The surface covered by this nanobody was mostly a sheet of strands, with loops at its edges. It offered aromatic and aliphatic side chains, scattered charges, and backbone groups available for hydrogen bonds. It belongs to a secretion system C-terminal sorting domain-containing protein from Bacteroidetes bacterium ADurb.Bin141. Nothing here was measured: every structure and every outcome is a prediction.

The target sequence: MTVYPNPSTGKLNILFAKPIARGTIEIQSILGEKILKQNIYNRSEMVITPENISDGIYFVKVFDGNETLCRKLIIKH

The starting nanobody: QVQLQESGGGLVQAGGSLRLSCAVSGITVSTLVMHWYRQAPGKQRELVAIIMTEEAPFYADSAKGRFTISRDNTKNTVYLQMDNLKPEDTAVYYCNAWARGGDYWGQGTQVTVSS

Here is the predicted structure of the unmutated complex.
């Protein structure tokens, strides 16, 4: 899974190594606070712009129906 | 049913070492995002370390160079090796797994570092 830009000013492009038929994406703060949670339906990429996200370190977590993917995300405006 | 059980906490003098264990049942740890958090009395819970699936482990600044997160797939267990402990490391330490799109928490283990 690739997440760009990183650092980001808010907009995230997320590319999966292979299409996800049914899964979940979640963005969490370093405190474990859920910033955003969405379902994934038959996609190989997503564009996400979280609302009112503060500067800091976050984790982008994806469950693709079988595996768990996680990448560090830096938000800096 | 996913269950997490921490162990290995206790009382240790400053400069000492402890290894925390998080035994996991109901799911295989080798493919999970695993975390250690801690919470001192009167403070917010804070991330200590995370073992990710596509990157090297991440450590909070308070943990860098002193703590090491690892997993042992044969025991289905995640560890936190804590070296050069300080009184400010005194907290309840929690293991967390992100699995199947959700968070699972252990009950916590107390670590107390005396000066």
């Amino acid at each position: 899974m690739t997440v760009y830009p990183n650092p980001s000013t808010g907009k995230l492009n997320i590319l999966f190594a292979k299409p996800i038929a049914r899964g979940t994406i979640e963005i969490q703060s370093i405190l474990g606070e859920k910033i955003l949670k969405q379902n994934i339906y038959n996609r190989s990429e997503m564009v996400i712009t979280p609302e009112n996200i503060s500067d800091g370190i976050y984790f982008v977590k994806v469950f693709d129906g079988n595996e768990t993917l996680c990448r560090k995300l830096i938000i800096k405006h | 049913q996913v269950q997490l059980q921490e162990s290995g906490g206790g009382l240790v003098q400053a400069g000492g070492s402890l290894r925390l264990s998080c035994a996991v049942s109901g799911i295989t740890v080798s493919t999970l995002v695993m975390h250690w958090y801690r919470q001192a009395p009167g403070k917010q819970r804070e991330l200590v370390a995370i073992i990710m699936t596509e990157e090297a482990p991440f450590y909070a600044d308070s943990a860098k160079g002193r703590f090491t997160i690892s997993r042992d797939n044969t025991k289905n267990t995640v560890y936190l090796q804590m070296d050069n402990l300080k009184p400010e490391d005194t907290a309840v330490y929690y293991c967390n797994a992100w699995a199947r799109g959700g968070d699972y928490w252990g009950q916590g283990t107390q670590v107390t570092v005396s000066s």

Numbering runs sequentially along each chain rather than by an antibody scheme. Each variant was made by editing the best binder so far, called the parent, and was compared with it.

## Variant 1: D103E

We begin in CDR3, where the binder's D103 hydrogen-bonded to the target's Q28 and sat near the like charge of its E26. D103E ranked worse. Glutamate kept both relationships, so the longer side chain did not escape the repulsion, but the contacts did not explain the decline.

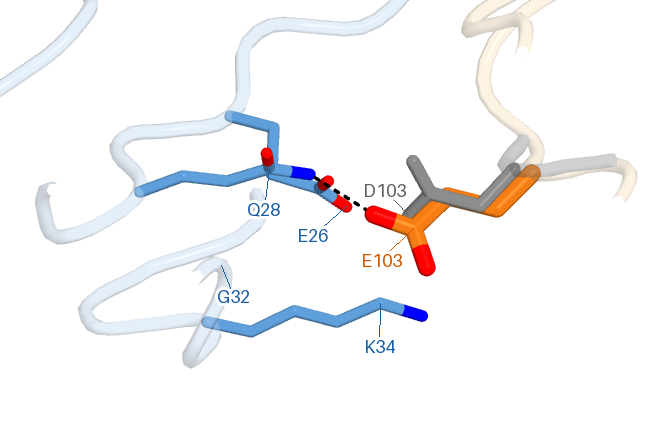
D103E is shown with the target's E26, Q28, G32 and K34, with the old side chain gray, the new one orange and target residues blue. Here and below, any dashes link polar atoms that lie close in one sampled model; the description keeps to bonds found in a majority of the models.

## Variant 2: E55S and G101S

E55, in CDR2, formed a salt bridge with the target's R71 and a hydrogen bond to its K72 backbone, while the backbone of G101, in CDR3, bonded to the target's K37. With serine at both positions, the variant was far inferior by the score and had no reliable pose. Losing the charge or the flexibility of glycine could have been responsible.

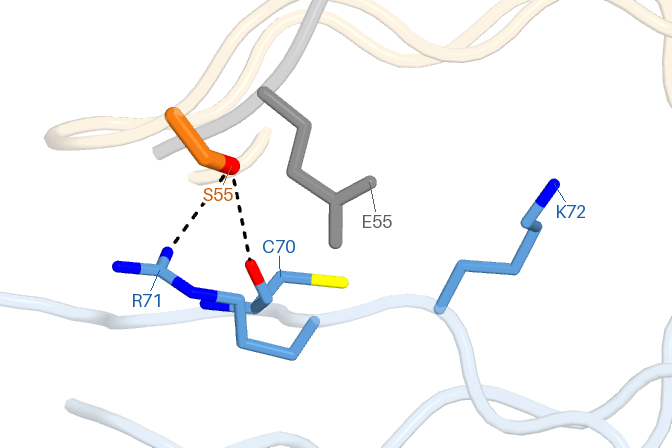
E55S is shown with the target's C70, R71 and K72.

## Variant 3: H35Y and G101R

H35, in CDR1, hydrogen-bonded to the target's K61. It became tyrosine, while G101, the partner of the target's K37, became arginine. The pair was predicted to impair binding severely, and the binder could not be placed with confidence. Both edits added bulk, but their effects could not be separated.

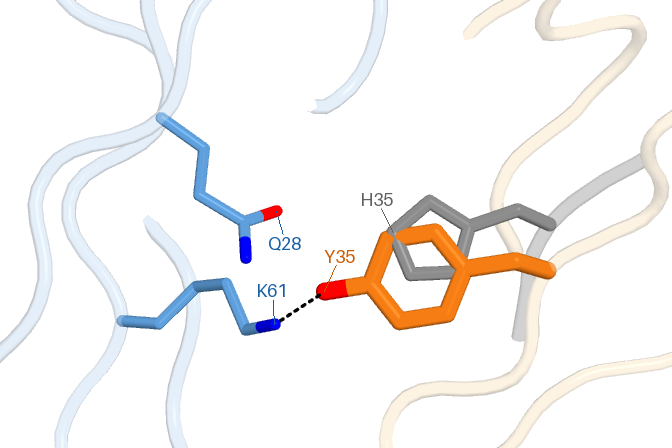
H35Y is shown with the target's Q28 and K61.

## Variant 4: H35W

Next, tryptophan alone replaced the histidine bonded to the target's K61. The modelled interaction got weaker. W35 lay against the lysine without the hydrogen bond, and although contacts appeared elsewhere, the binder's M52 and T53 lost some of theirs. The larger ring probably shifted the fit.

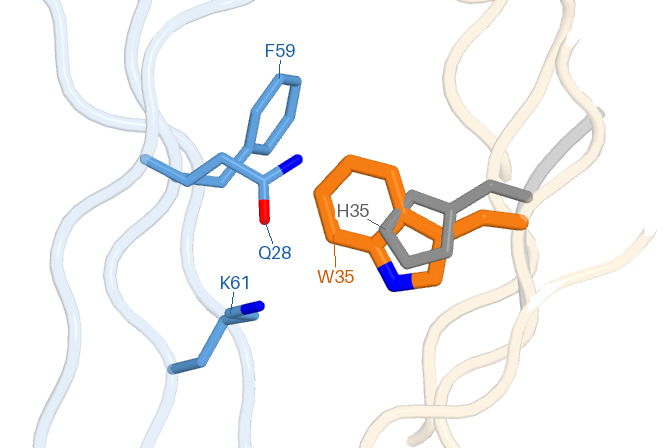
H35W is shown with the target's Q28, F59 and K61.

## Variant 5: I50Y

I50, in CDR2, rested on the target's F59, a branched hydrocarbon against an aromatic ring. I50Y ranked far worse. No dependable pose emerged, so crowding by the long, rigid tyrosine is only an inference.

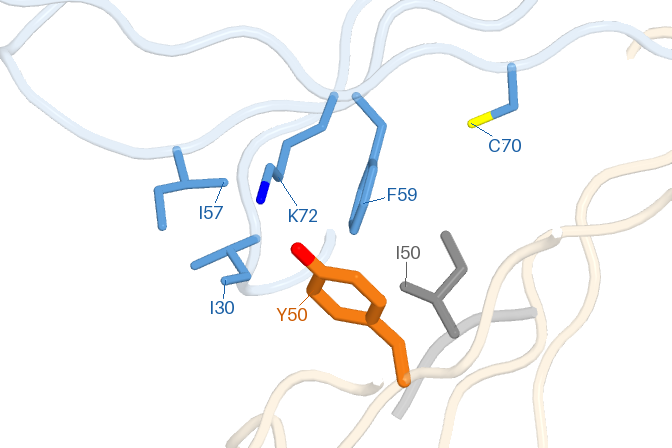
I50Y is shown with the target's I30, I57, F59, C70 and K72.

## Variant 6: L32R

The binder's L32, in CDR1, only grazed the target's T68. Arginine there was inferior by the score. It brushed the target's N66 and T68 without forming a salt bridge, while the binder's E54 and D103 each gave up an interaction. The added length and charge apparently found no useful partner.

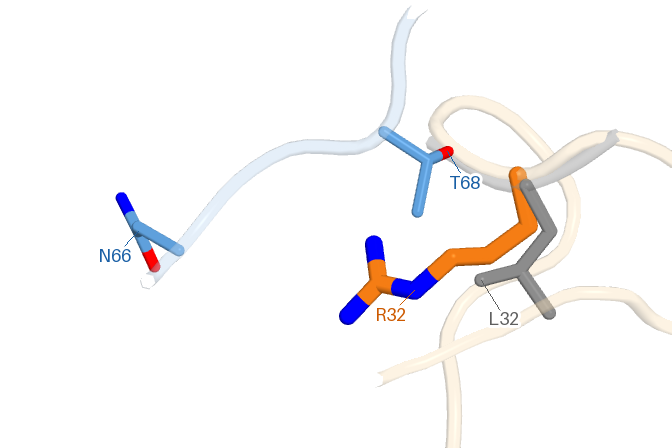
L32R is shown with the target's N66 and T68.

## Variant 7: L32I and G101D

The same leucine beside the target's T68 became isoleucine, and G101, with its backbone bond to the target's K37, became aspartate. Together they were predicted to impair binding. I32 remained marginal, and D101 only skimmed the target's T24, K37 and F63. The backbone bond disappeared without a salt bridge to replace it, a possible cost that was not tested alone.

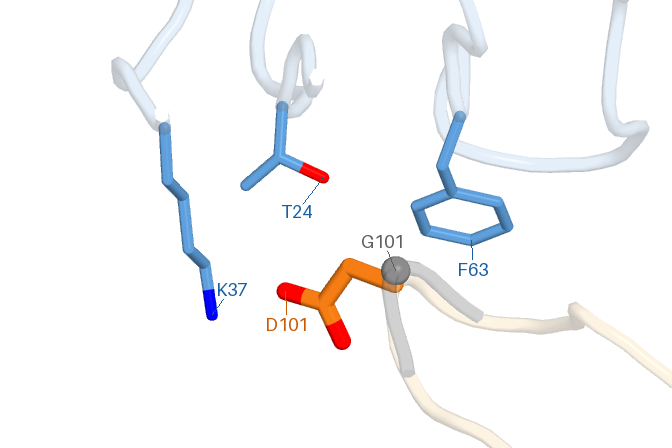
G101D is shown with the target's T24, K37 and F63.

## Variant 8: L32A and F58Y

Here L32, at the fringe of the target's T68, became alanine. F58, a CDR2 residue lying against the target's I57, F59 and K72, became tyrosine. The variant ranked better and became the parent, carrying both edits forward. Each new residue kept its predecessor's contacts, and the backbone of the binder's T31 gained a bond to the target's T68. That bond had also appeared in variants that ranked worse, so the contacts did not explain the gain, and neither edit could take sole credit.

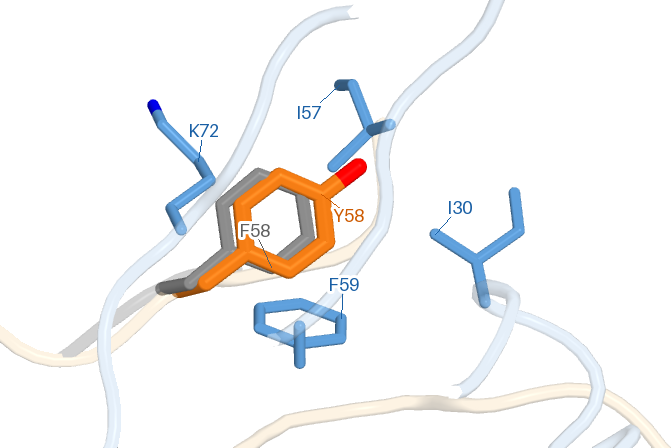
F58Y is shown with the target's I30, I57, F59 and K72.

## Variant 9: I50R and Y58V

The binder's I50 and Y58 both touched the target's F59, with Y58 also covering its I57 and K72. With arginine at 50 and valine at 58, the modelled interaction got much weaker and the pose was uncertain. Adding a charge and removing a ring plausibly spoiled this hydrophobic patch.

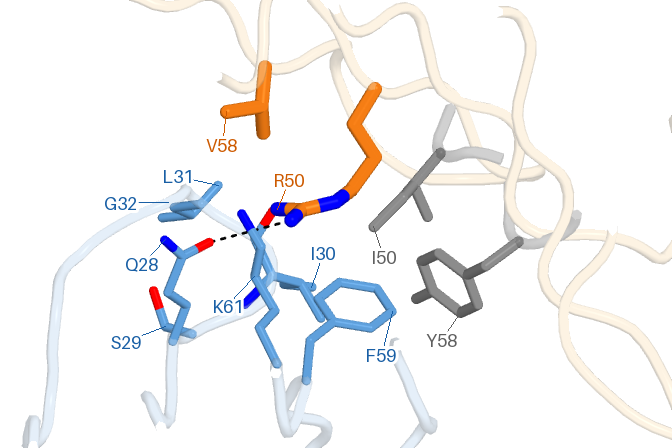
I50R and Y58V are shown with the target's Q28, I30, L31, F59 and K61.

## Variant 10: E54V

In the parent, CDR2's E54 bonded to the target's M1 backbone, lay against its M1, L69 and R71, and formed a salt bridge with R71. E54V was inferior by the score. Valine made only glancing contact with the target's C70 and R71, and the binder's M52 and T53 lost contacts too. Glutamate's reach and charge probably helped hold the loop down.

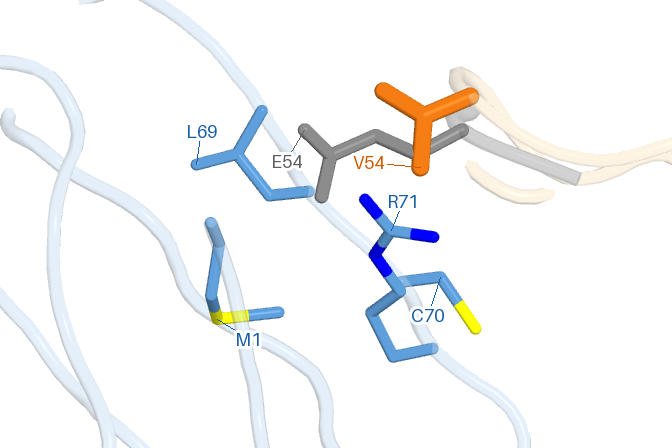
E54V is shown with the target's M1, L69, C70 and R71.

## Variant 11: T53N

Its neighbour T53 sat against the target's T68 and hydrogen-bonded to the backbone of both T68 and C70. T53N was predicted to impair binding. Asparagine hardly reached T68 and made neither bond. Being polar was evidently not enough, and the exact placement of threonine's hydroxyl likely mattered.

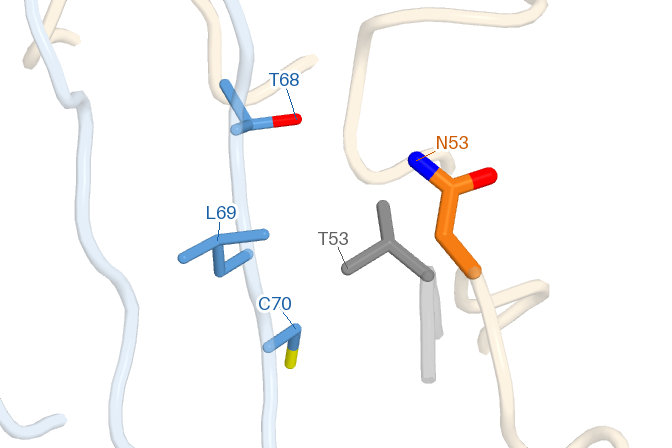
T53N is shown with the target's T68, L69 and C70.

## Variant 12: I50F and M52Q

I50, on the target's F59, became phenylalanine. M52, which stretched across the target's F59, C70, R71 and K72, became glutamine. The result ranked far worse. F50 touched F59 and C70, while Q52 kept only C70, bonding to its backbone. The binder's T53 lost its hold on the strand, suggesting that CDR2 had shifted.

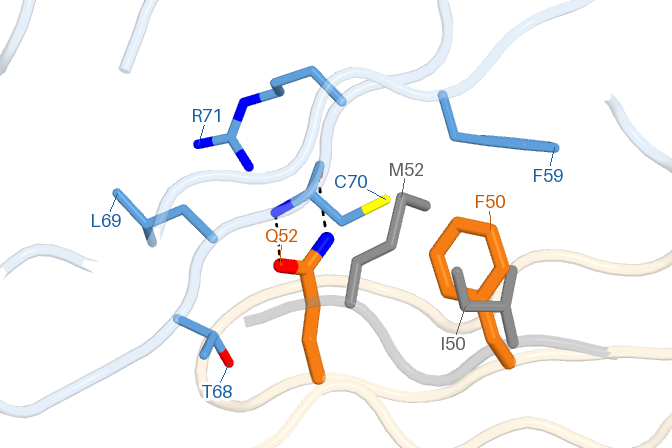
M52Q and I50F are shown with the target's F59, T68, L69, C70 and R71, with the old binder laid onto the new pose.

## Variant 13: I50F

Phenylalanine then replaced I50 against the target's F59 with no accompanying edit. This variant was far inferior by the score. F50 still met F59, but the binder's L47, M52 and T53 all lost contacts, despite a new salt bridge from its D103 to the target's K34. As with tyrosine, a ring seemed too bulky for the neighbours to stay seated.

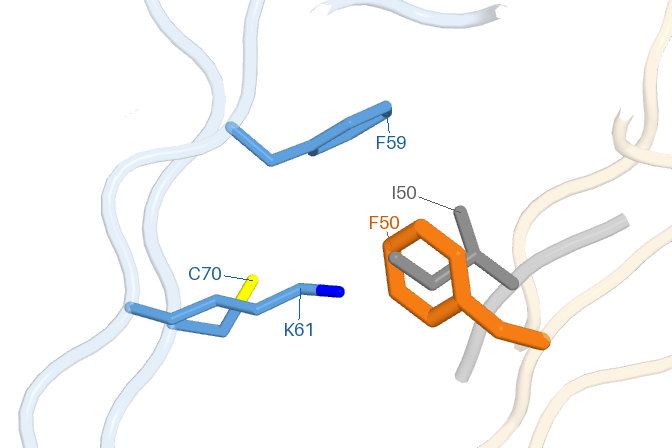
I50F is shown with the target's F59, K61 and C70.

## Variant 14: I50Y and E55M

I50Y, again facing the target's F59, was paired with methionine in place of E55, which engaged the target's R71 and K72. The modelled interaction got much weaker, with no trustworthy pose. I50Y alone had done the same on the earlier parent, so this said little about position 55.

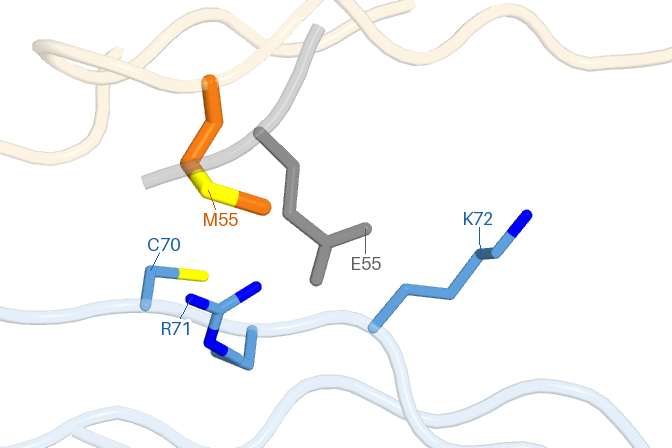
E55M is shown with the target's C70, R71 and K72, with the variant laid onto the earlier design's pose.

## Variant 15: W98S

W98, in CDR3, hydrogen-bonded to the target's E26 and spread over its E26, K61, V62, F63 and T68. Swapping it for serine left the ranking about level, and the parent was retained. S98 touched and hydrogen-bonded to K61, while contacts of the binder's T31 and T53 rearranged. These changes may have compensated, but a broad footprint did not make the tryptophan indispensable.

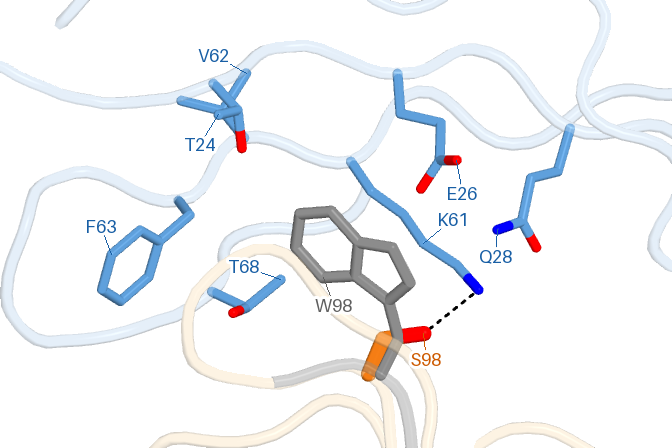
W98S is shown with the target's E26, K61, V62, F63 and T68.

## Variant 16: V33F and E54Y

V33, in CDR1, touched the target's C70, and E54 engaged its M1, L69 and R71. Phenylalanine at 33 and tyrosine at 54 were predicted to impair binding greatly. F33 spread across the target's T68, L69 and C70, but Y54 found no lasting contact, and the binder's M52 and T53 loosened. Losing the glutamate probably contributed, as E54V suggested, though the ring at 33 may also have interfered.

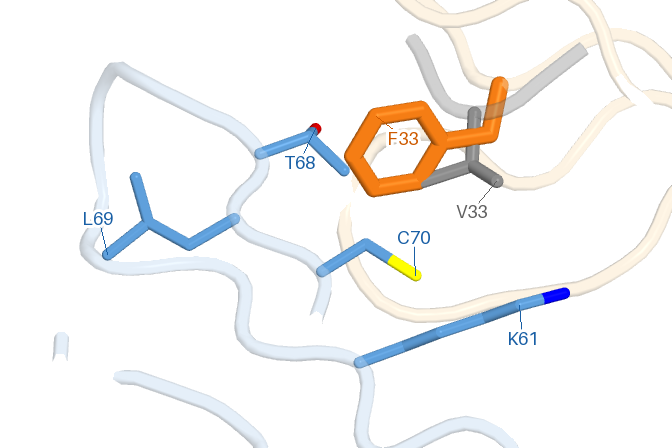
V33F is shown with the target's K61, T68, L69 and C70.

## Variant 17: T31N

The binder's T31, in CDR1, bonded to the target's T68 only through its own backbone. T31N was superior by the score and became the parent. Asparagine kept that bond, added hydrogen bonds to the target's N66 and T68 backbone and the T68 side chain, and lay against E67. The binder's V33 also met the target's K61. An amide can both donate and accept hydrogen bonds, which probably suited this junction of loop and strand.

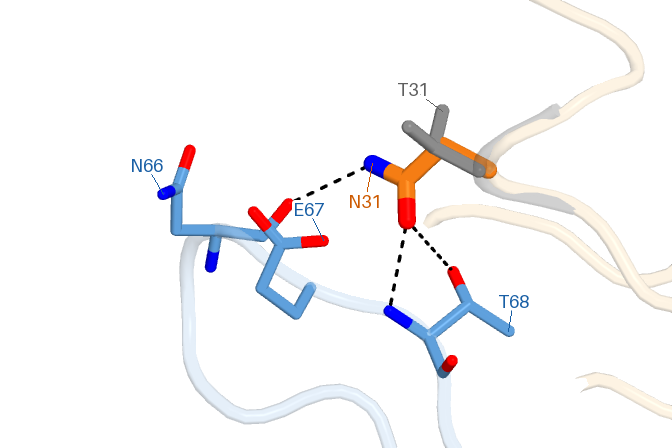
T31N is shown with the target's N66, E67 and T68.

## Variant 18: H35D and I50V

H35, bonded to the target's K61, became aspartate, and I50, on the target's F59, became valine. The variant ranked far worse. D35 formed a salt bridge with K61 and V50 still touched F59, but the binder's T53 rearranged and its E54 lost the bond to the target's M1. The shorter side chains may have reseated the binder, though neither was tested alone.

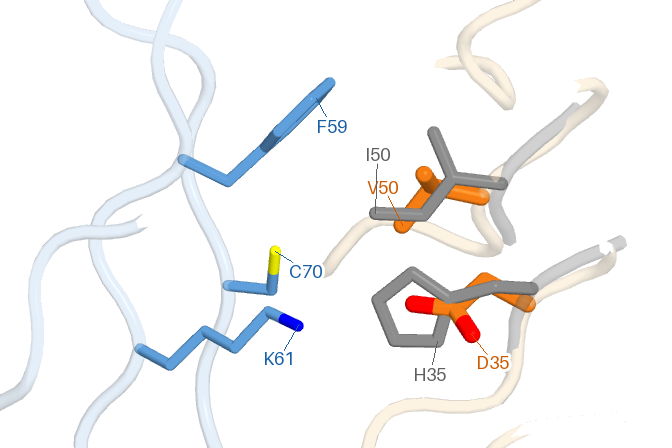
I50V and H35D are shown with the target's F59, K61 and C70.

## Variant 19: R100W

R100, in CDR3, leaned on the target's F63. With R100W, the modelled interaction got weaker. Tryptophan also met F63, and the binder's V33 lost touch with the target's K61. Pairing aromatic rings brought no evident benefit, and the contacts left the decline largely unexplained.

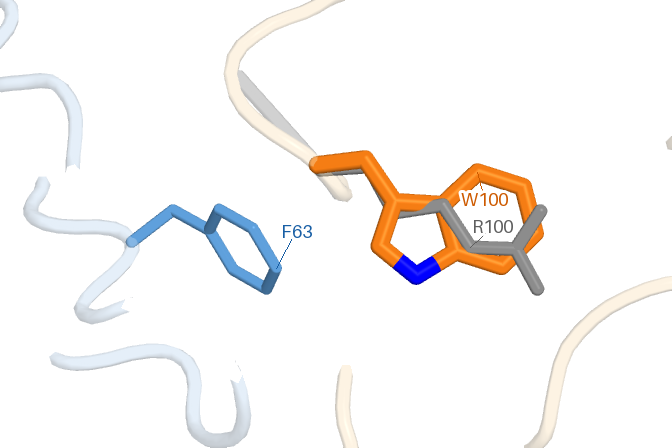
R100W is shown with the target's F63.

## The resulting design

The best design was variant 17, carrying T31N, L32A and F58Y. It ranked far better than the start, and its predicted interface was confident.

Its sequence: QVQLQESGGGLVQAGGSLRLSCAVSGITVSNAVMHWYRQAPGKQRELVAIIMTEEAPYYADSAKGRFTISRDNTKNTVYLQMDNLKPEDTAVYYCNAWARGGDYWGQGTQVTVSS

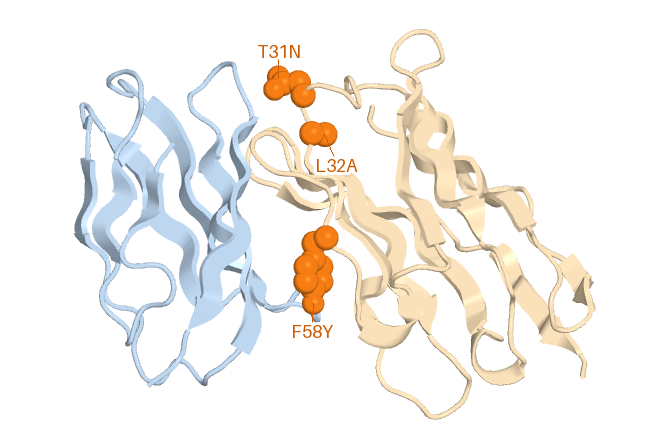
The whole final complex is shown with the target pale blue, the binder pale orange, and side chains that differ from the start as orange spheres.

## What this target wants

The predictions favored a close hydrophobic fit over the target's F59 and C70, supplied by the binder's L47, I50, M52 and Y58. Isoleucine was preferred at 50: aromatic rings were very costly, and arginine and valine appeared only in poorly ranked pairs.

They also favored well-placed polar groups along the target's stretch from N66 to K72: asparagine at binder position 31, threonine at 53 and glutamate at 54. Histidine at 35, facing the target's K61, was preferred to tryptophan. The evidence for keeping E55 and G101, and for adopting A32 and Y58, came only from paired edits. Position 98 tolerated serine, whereas D103E, L32R and R100W all ranked worse.

Above all, the predictions favored leaving CDR2 seated. A new salt bridge or a larger ring was a poor trade when M52, T53 or E54 lost contact with the target.